A binder for this site on RsbW, a serine/threonine-protein kinase from Streptomyces, has to cover exposed aromatic and aliphatic side chains while accommodating the charged groups among them. The surface combines a helical face with neighbouring strands, so both side chains and backbone are potential partners. All structures here are computed, and every effect on binding is a judgement drawn from a model's assessment of the interface, not a measurement.

Target sequence: MRNPVLVAHSERVYGQSLTADARCIEWWRQEAADVVRAWGGSRDAVELVRLGVSELLSNVLRHVGDQPRCYLRIVLIGSEVTVQVFDRSVRIPVIGAAPDWDAEDGRGLWMLREMATRFGCERTRRGRGKIVWFSCDLSGGCHAP

Starting antibody Fv: VH: QVQLQESGPGLVKPSETLSLTCTVSGFSLTFYEGHWVRQAPGKGLEWLGVINFIGTTTYNTPFTSRLTISVDTSKNQFSLKLSSVTAADTAVYYCARRTPSSLDHWGQGTLVTVSS VL: EIVLTQSPDFQSVTPKEKVTITCRASQSSNYLVHWYQQKPDQSPKLLIKHATLLMSGIPSRFSGSGSGTDFTLTINSLEAEDAATYYCQQYEESIFTFGQGTKLEIK

Here is the predicted structure of the unmutated complex.
């Protein structure tokens, strides 16, 4: 399992337990943006982080139920920012080939995977939840689709 | 415009319960958490606790046995009760609105004196 | 639990000086520090969030730095209106923690 936050000498870390709620997604987008901006993130990196937080939290809402608890973590190692969301669902999202452009669901995680430097989703070590994550460089460096 | 205003008695007798209400305007407690912070005369800020929009509370450890925070989202109010007060509980009490990790708006504060 | 220790507790300062206030967390955590200003008889005001982000309307003479356990608030060319008590604050595991405060007075 490859997870950048498992490096023994992480440089900077932000973490927050939260209840996912559609009414508060912009609040968490702004918080994550502010953290990455405080770490010197470029405009492109900040915008990818905003998009990614929206998609990861929306995934929690779709799969974990009413007012689900999750943990948002943001890690900087060197110049790479990794955004992680942990929840208690063991359902790994299926992100296959490019979705039908007329389909409204599933498109967001596919786009995030295409834009991020790295992307992953795994069960946690004890198998009682999952982590969905993505990374980008502080300078920007989104993959063009 | 965001405003928070504390209200309640300014004088409370020892061993009784201190009770305060924070009335908010310019935002809804259905989206924001309410905090209580106090400051004894000449001393620093001491965080007391928080209540979220579904009624879940977290209290600073020294206060867990004496502190109750409640919310009424329909009135845009949240409240503090501190039982068994002593002179050490004399302070200015502030209510505040949370951003995820900081307090961006504060009430003007109300002095509560615990005295016989 | 996290303890935030500020230094100095008190400083008498001259206008136009550069002033540095430090905040040390007892352990490295998942958090960045926030800074508040409290003028006499007023409520605290959020100055800087996430160690370095200056809040809207705050003069550019204020700045913040640091990460891990060591954080600094700097006032570059102090003005008389900056006489106040300054607090650092950290959030961890649903708990808000304030430093003990640093009082700045004008000589």
């Amino acid at each position: 399992m490859r997870n950048p936050v498992l490096v023994a000498h992480s440089e900077r870390v932000y973490g927050q337990s939260l209840t996912a709620d559609a009414r508060c997604i912009e609040w968490w987008r702004q918080e994550a943006a502010d953290v990455v901006r405080a770490w010197g993130g470029s405009r492109d990196a900040v915008e990818l982080v905003r998009l990614g937080v929206s998609e990861l939290l929306s995934n929690v809402l779709r799969h974990v139920g009413d007012q689900p608890r999750c943990y948002l973590r943001i890690v900087l190692i060197g110049s790479e920012v990794t955004v992680q969301v942990f929840d208690r669902s063991v359902r790994i999202p299926v992100i296959g080939a490019a979705p039908d452009w007329d389909a409204e669901d599933g498109r967001g995680l596919w786009m995030l995977r295409e834009m991020a430097t790295r992307f992953g989703c795994e069960r946690t070590r004890r198998g009682r939840g999952k982590i969905v994550w993505f990374s980008c460089d502080l300078s920007g460096g989104c993959h063009a689709p | 415009q965001v405003q928070l205003q504390e209200s309640g008695p300014g004088l409370v007798k020892p061993s009784e319960t201190l009770s305060l209400t924070c009335t908010v305007s310019g935002f809804s407690l259905t989206f924001y958490e309410g905090h209580w912070v106090r400051q004894a005369p000449g001393k620093g800020l001491e965080w007391l606790g928080v209540i979220n929009f579904i009624g879940t509370t977290t209290y600073n450890t020294p206060f867990t046995s004496r502190l109750t925070i409640s919310v009424d989202t329909s009135k845009n109010q949240f409240s503090l009760k501190l039982s068994s007060v002593t002179a050490a509980d004399t302070a200015v009490y502030y209510c505040a609105r949370r951003t995820p990790s900081s307090l961006d708006h504060w009430g003007q504060g109300t002095l509560v004196t615990v005295s016989s | 639990e996290i303890v935030l220790t500020q230094s100095p507790d008190f400083q008498s300062v001259t206008p136009k000086e550069k002033v540095t206030i430090t905040c040390r967390a007892s352990q490295s955590s998942n958090y960045l520090v926030h800074w508040y200003q409290q003028k006499p008889d007023q409520s605290p005001k959020l100055l800087i969030k996430h160690a370095t982000l200056l809040m809207s309307g705050i003069p550019s003479r204020f700045s913040g730095s640091g990460s891990g356990t060591d954080f600094t608030l700097t006032i570059n060319s102090l003005e008389a209106e900056d006489a106040a008590t300054y607090y650092c604050q950290q959030y961890e595991e649903s708990i808000f923690t304030f430093g003990q405060g640093t009082k700045l007075e004008i000589k």

Numbering runs sequentially along each chain and follows no antibody scheme. Binder residues are labelled heavy or light, and all others belong to the target. Each variant is made from the template, meaning the best design so far.

Heavy Ile54Ser + light Glu93Asp is predicted to stabilize the complex relative to the starting design. In CDR-H2, the isoleucine lies against target Gln67, whereas serine has no lasting contact. Neither acid at light 93, in CDR-L3, engages the target steadily, and light His50 loses its hydrogen bond to Glu31. The contacts do not explain the gain, but both replacements enter the template.

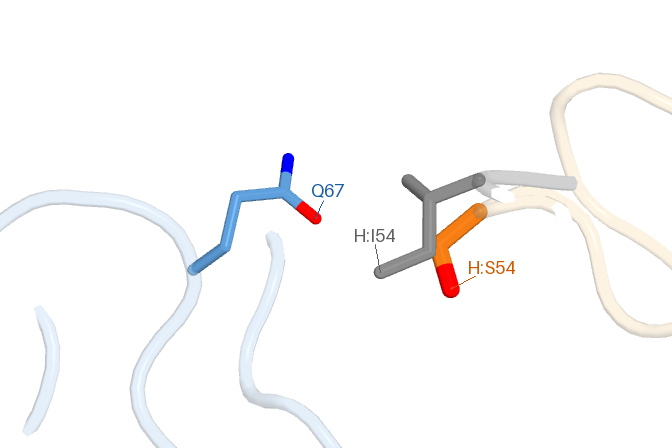
Heavy Ile54Ser beside target Gln67, with the old side chain gray, the new one orange and the target blue, as in all close-ups. Here and below, any dashes link polar atoms that lie close in one sampled model; only those that persist from model to model count as bonds in the text.

Heavy Phe31Lys + light Asn30Asp is predicted to be advantageous and is carried forward. In CDR-H1, heavy 31 trades contact with Arg23 for a backbone hydrogen bond to Trp27. In CDR-L1, the aspartate keeps asparagine's contact with Val13, pairs backbone to backbone with Gly15, hydrogen-bonds to Tyr71 and forms a salt bridge with Arg73. Elsewhere, light Asp93 gains a salt bridge to Arg69, while hydrogen bonds to Ala38 and Gln16 are lost. Acids plausibly complement the strand arginines, although neither replacement can be credited alone.

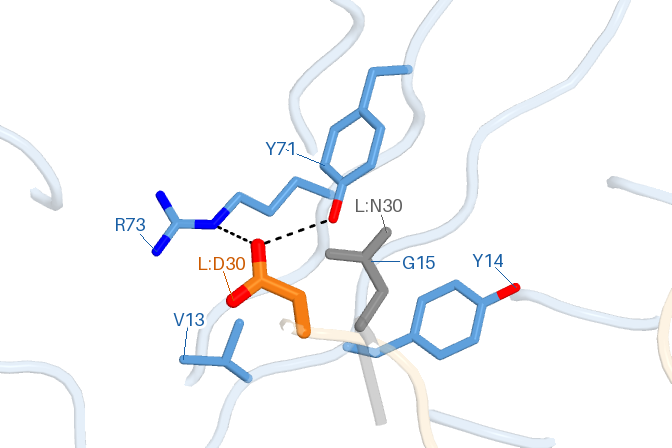
Light Asn30Asp with target Val13, Gly15, Tyr71 and Arg73, the old binder laid onto the new pose.

With heavy Tyr32Ile, the prediction is a destabilized complex, so the template stands. This CDR-H1 tyrosine only grazes Trp27, and isoleucine makes no steady contact at all. Light Thr52 regains its hydrogen bond to the Ala38 backbone without making up the difference. The ring may matter for loop shape as well as for its small contact.

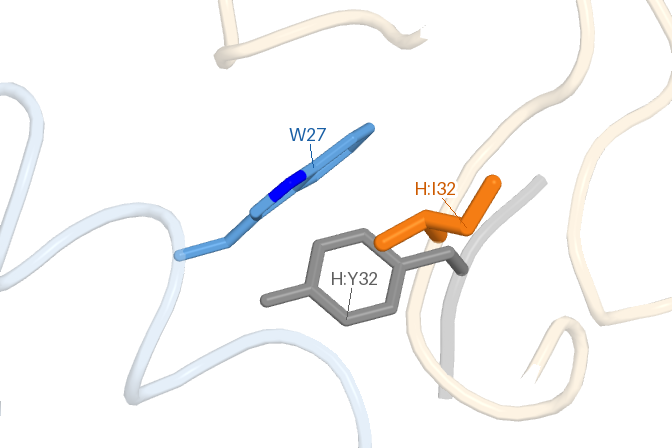
Heavy Tyr32Ile next to target Trp27.

Heavy Phe53Leu + light Leu53Val is predicted to be severely damaging. In CDR-H2, leucine preserves phenylalanine's contacts with Arg23 and Trp27 but loses Cys24. In CDR-L2, the original leucine rests against Asp34 and Ala38, while valine scarcely reaches Ala38. Both smaller side chains probably leave the helical surface less well covered, and their shares of the loss cannot be separated.

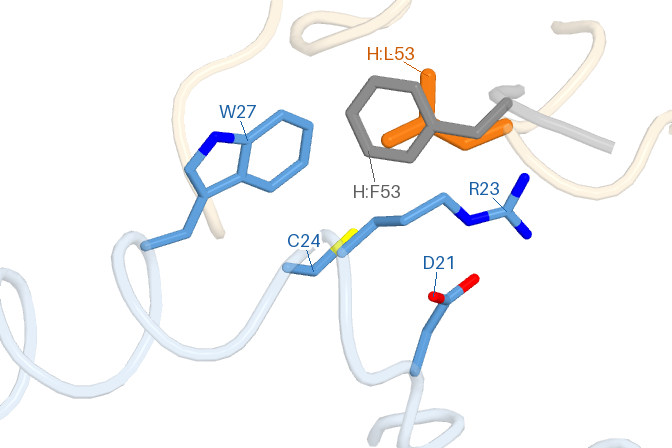
Heavy Phe53Leu among target Asp21, Arg23, Cys24 and Trp27.

Heavy Pro100Asn + heavy Ser101Ile is predicted to destabilize the complex greatly. In the template's CDR-H3, proline nestles against Trp27, Trp28 and Glu31, and serine hydrogen-bonds to Glu31. The variant cannot be placed reliably, so its contacts are unknown. Losing a rigid nonpolar ring beside the tryptophans, or a hydroxyl beside the carboxylate, could account for the result.

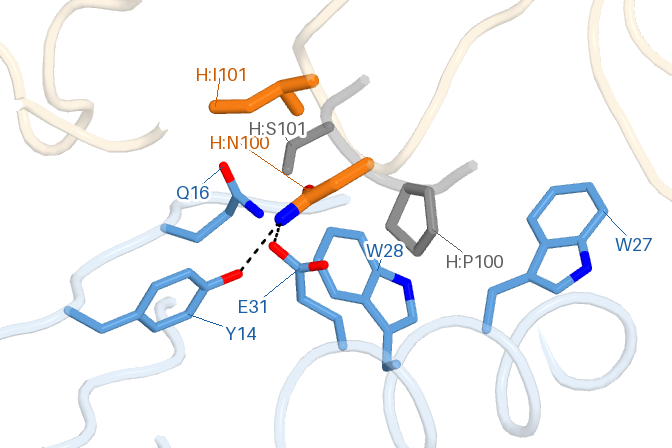
Heavy Pro100Asn + heavy Ser101Ile near target Trp27, Trp28 and Glu31.

Heavy Arg98Asn is predicted to stabilize the complex and joins the template. This CDR-H3 arginine leans on Trp27, which asparagine only brushes. The new contacts appear on the other chain: light Thr52 hydrogen-bonds to the Ala38 backbone, light Leu53 reaches Arg37, and light Asp93 makes a backbone hydrogen bond to Gln16. Removing a long, charged side chain may let the whole Fv settle more closely.

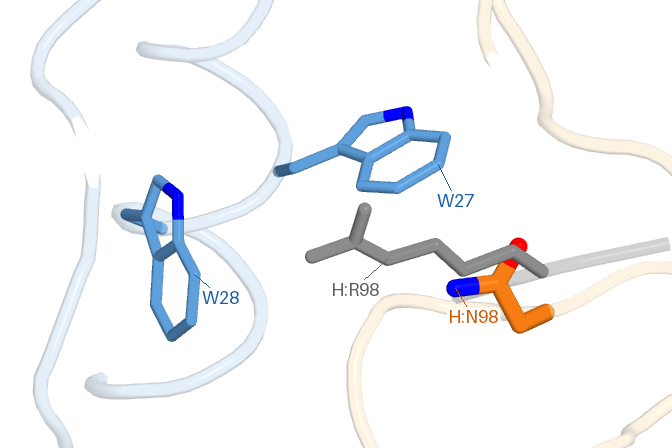
Heavy Arg98Asn beside target Trp27 and Trp28.

Light Asp30Val + light Thr52Val is predicted to be tolerated, with no clear gain, and the template is unchanged. Valine at light 30 still covers Val13, Tyr14 and Gly15 but gives up the polar links to Gly15, Tyr71 and Arg73. At light 52, in CDR-L2, a nonpolar contact with Ala38 replaces the hydrogen bond. These polar links therefore appear dispensable, perhaps because valine costs less to remove from water.

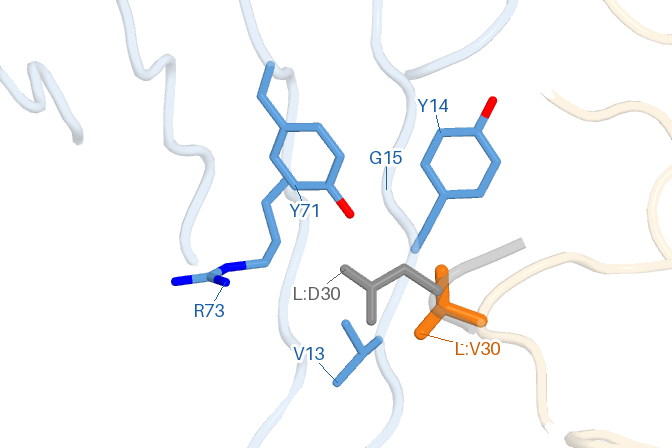
Light Asp30Val with target Val13, Tyr14, Gly15, Tyr71 and Arg73.

For light His50Asn + light Leu53Asn, the predicted damage is large. The two CDR-L2 residues normally span a stretch of helix, with histidine against Glu31, Asp34 and Val35, and leucine against Asp34, Arg37 and Ala38. No dependable binding arrangement emerges for the variant. Two short amides are probably poor substitutes for that cover.

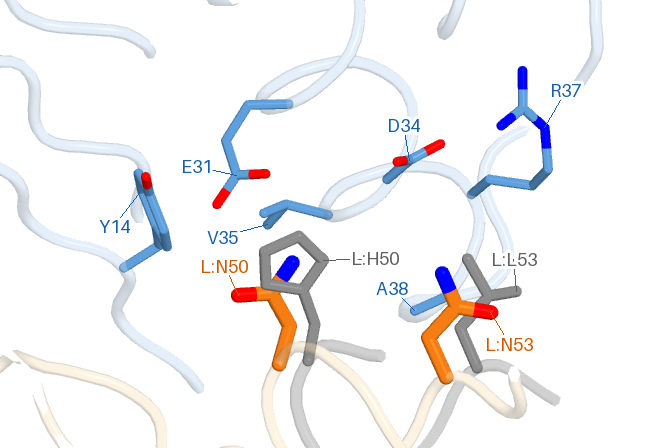
Light His50Asn + light Leu53Asn near target Glu31, Asp34, Val35, Arg37 and Ala38.

Heavy Tyr32Arg + heavy Asn98Met is predicted to destabilize the complex sharply. Both template residues border Trp27, the tyrosine now in full contact and the asparagine marginally. The variant's placement is too uncertain to give new contacts. A charge in place of the ring, or renewed length at heavy 98, might disturb the fit around the tryptophan.

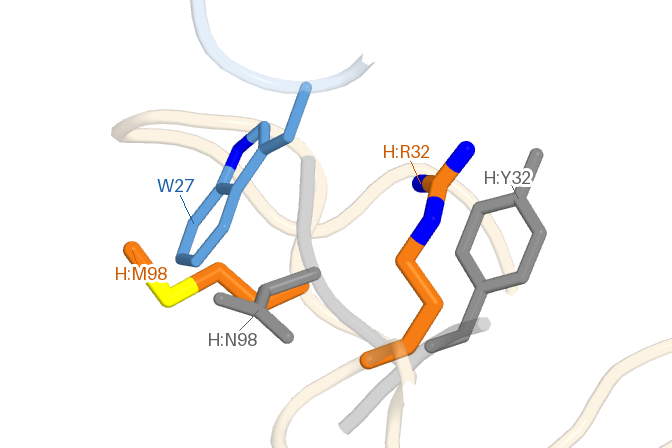
Heavy Tyr32Arg + heavy Asn98Met around target Trp27.

Heavy Tyr32Gln + heavy Phe53Met is predicted to be damaging. Both new residues still meet Trp27, and methionine retains Cys24, but phenylalanine's contact with Arg23 disappears. Also lost are heavy Lys31's backbone hydrogen bond, light Asp30's salt bridge and light Leu32's contact with Tyr14. Flexible side chains may position the Fv less precisely than the two rings do.

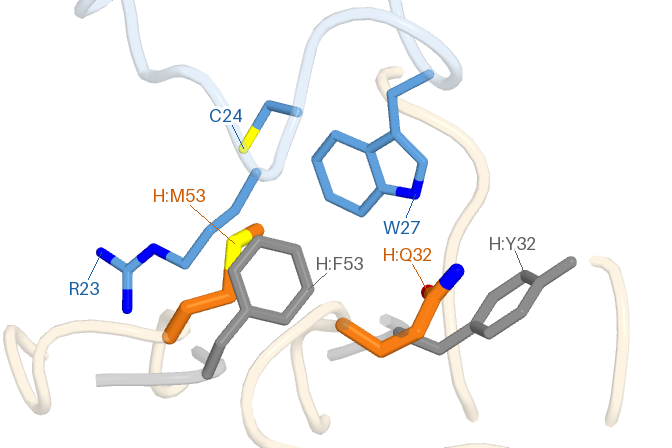
Heavy Tyr32Gln + heavy Phe53Met with target Arg23, Cys24 and Trp27.

Heavy Ser54Asn + light Tyr91Asn brings a large predicted destabilization. Heavy 54 merely shifts a glancing contact from Arg23 to Gln67. In CDR-L3, the tyrosine lies along Gln16 and makes a backbone hydrogen bond to it, whereas asparagine hardly reaches it. Light Asp93 exchanges its Gln16 bond for one to Ser17, and light Leu53 loses Arg37. The missing tyrosine is the likelier cause, though it is not tested alone.

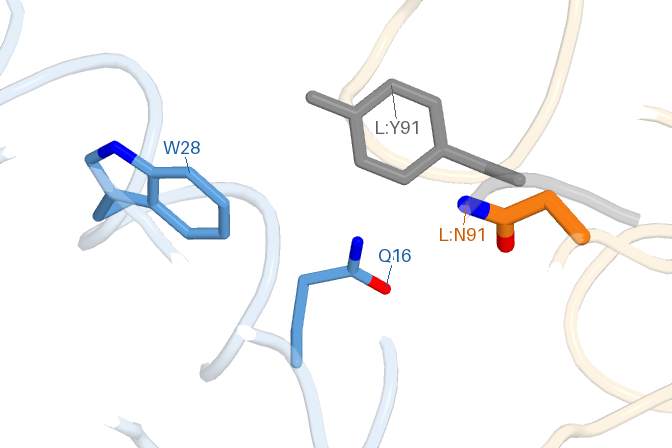
Light Tyr91Asn beside target Gln16 and Trp28.

Heavy Phe53Arg + heavy Ser101Asp is predicted to be very damaging. In the template, phenylalanine covers Arg23, Cys24 and Trp27, and serine hydrogen-bonds to Glu31. The variant settles into no convincing position, so its contacts cannot be read. Each replacement would put a charge near a like one, arginine beside Arg23 and aspartate beside Glu31, and repulsion at either spot may contribute.

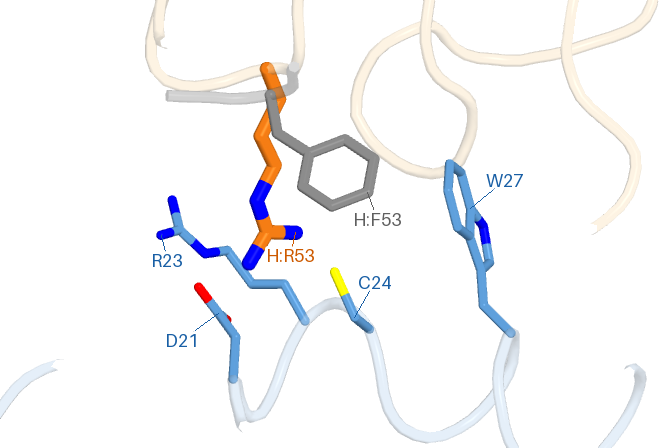
Heavy Phe53Arg among target Asp21, Arg23, Cys24 and Trp27, the variant laid onto the template's pose.

Light Glu92Leu is predicted to destabilize the complex. Either residue at this CDR-L3 position only skims Gln16, but neighbouring light Asp93 loses its backbone hydrogen bond to that glutamine. The effect is probably indirect, with leucine altering how the loop lies against the strand.

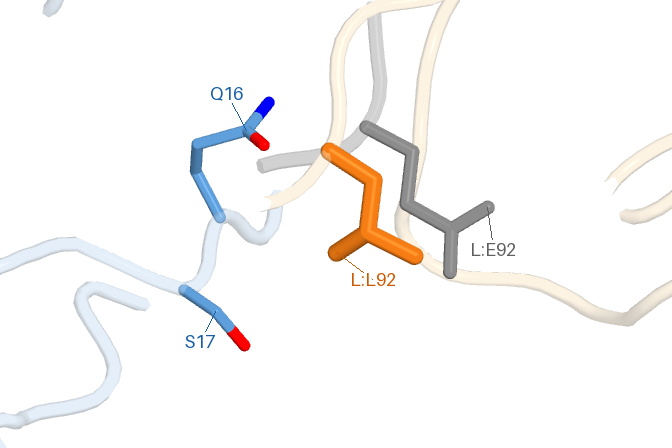
Light Glu92Leu near target Gln16 and Ser17.

Light Asp93Trp is predicted to be highly damaging. Tryptophan spreads over Ser17, Leu18 and Arg69, at the cost of aspartate's salt bridge to Arg69 and backbone hydrogen bond to Gln16. Added bulk seems unable to compensate for those polar interactions.

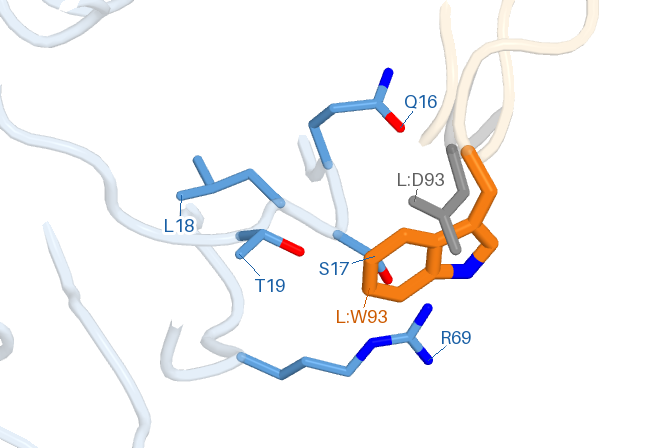
Light Asp93Trp among target Gln16, Ser17, Leu18 and Arg69.

Heavy Ser54Arg + light Glu92Tyr is predicted to be roughly neutral and is not kept. Where serine just grazes Arg23, arginine forms a salt bridge with Asp21 and a hydrogen bond with Gln67. Tyrosine, like glutamate, has little contact with Gln16. The new bonds may be worth little at an exposed rim, or the two replacements may offset each other.

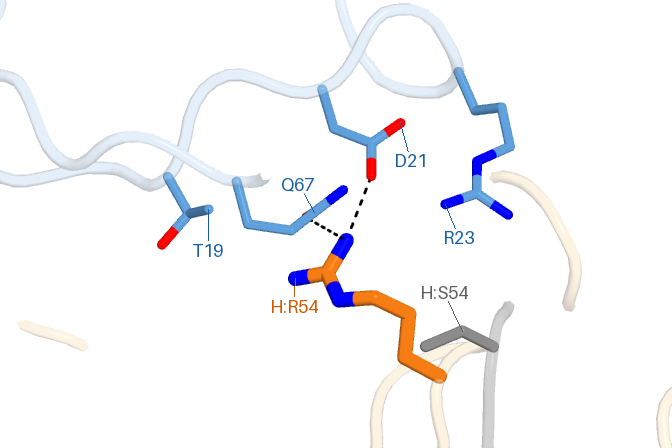
Heavy Ser54Arg with target Thr19, Asp21, Arg23 and Gln67.

Heavy Glu33His + light His50Val is predicted to be tolerated, leaving the template as it is. In CDR-H1, histidine takes over glutamate's contact with Trp27. Valine at light 50 retains Asp34 and Val35 but loses Glu31. This suggests that light 50 can serve by covering the helix, without needing histidine's particular chemistry.

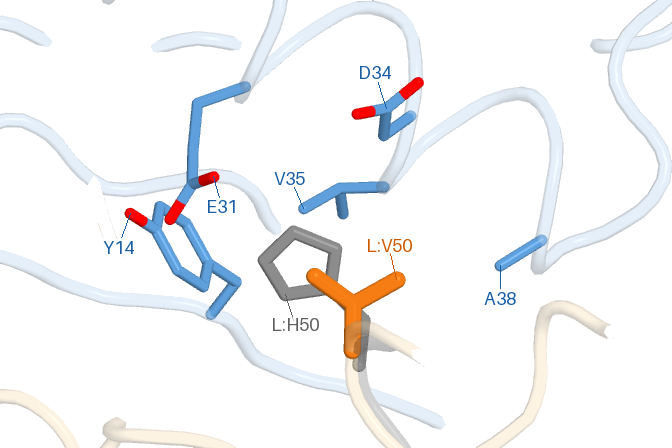
Light His50Val beside target Glu31, Asp34 and Val35.

Light Leu32Tyr + light Leu53Tyr is predicted to destabilize the complex severely. The CDR-L1 leucine contacts Tyr14, and the CDR-L2 leucine sits against Asp34, Arg37 and Ala38. With two tyrosines, the model finds no trustworthy placement. Crowding at either position is a reasonable but unconfirmed explanation.

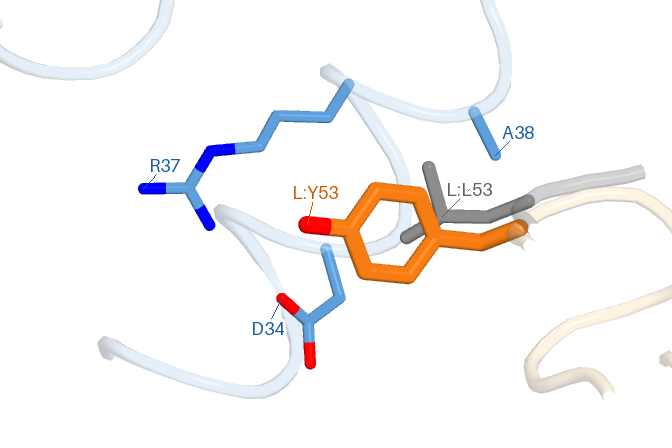
Light Leu53Tyr with target Asp34, Arg37 and Ala38.

The best design overall carries heavy Phe31Lys + heavy Ile54Ser + heavy Arg98Asn + light Asn30Asp + light Glu93Asp. It is predicted to form a much more stable complex than the starting design, with moderate confidence in the modelled interface.

Final sequence: VH: QVQLQESGPGLVKPSETLSLTCTVSGFSLTKYEGHWVRQAPGKGLEWLGVINFSGTTTYNTPFTSRLTISVDTSKNQFSLKLSSVTAADTAVYYCARNTPSSLDHWGQGTLVTVSS VL: EIVLTQSPDFQSVTPKEKVTITCRASQSSDYLVHWYQQKPDQSPKLLIKHATLLMSGIPSRFSGSGSGTDFTLTINSLEAEDAATYYCQQYEDSIFTFGQGTKLEIK

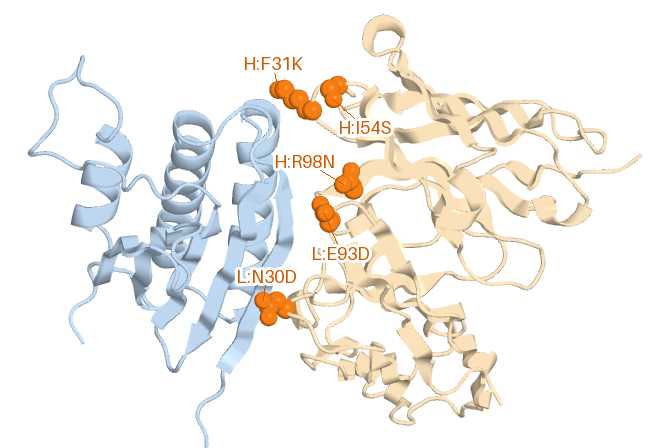
The whole final complex, with the target pale blue, the binder pale orange and side chains that differ from the start as orange spheres.

The predictions favor a binder that surrounds target Trp27 and covers the adjoining helix. That means aromatic rings at heavy 32 and heavy 53, proline at heavy 100, a small hydrogen-bond donor at heavy 101 for Glu31, and asparagine over arginine at heavy 98. Leucine suits light 53 on the helix and light 32 beside Tyr14, while light 50 accepts histidine or valine. Along the strands, the favored residues are tyrosine at light 91 against Gln16 and aspartate at light 93 facing Arg69. Light 30 accommodates aspartate or valine, and light 52 and heavy 54 also allow some latitude.

The predictions disfavor shrinking or enlarging light 53, putting bulk at light 93 or leucine at light 92, and placing a positive charge at heavy 53, beside Arg23, or a negative one at heavy 101, beside Glu31. Many of these preferences rest on paired replacements, so the firmest are those tested singly, at heavy 32, heavy 98, light 92 and light 93.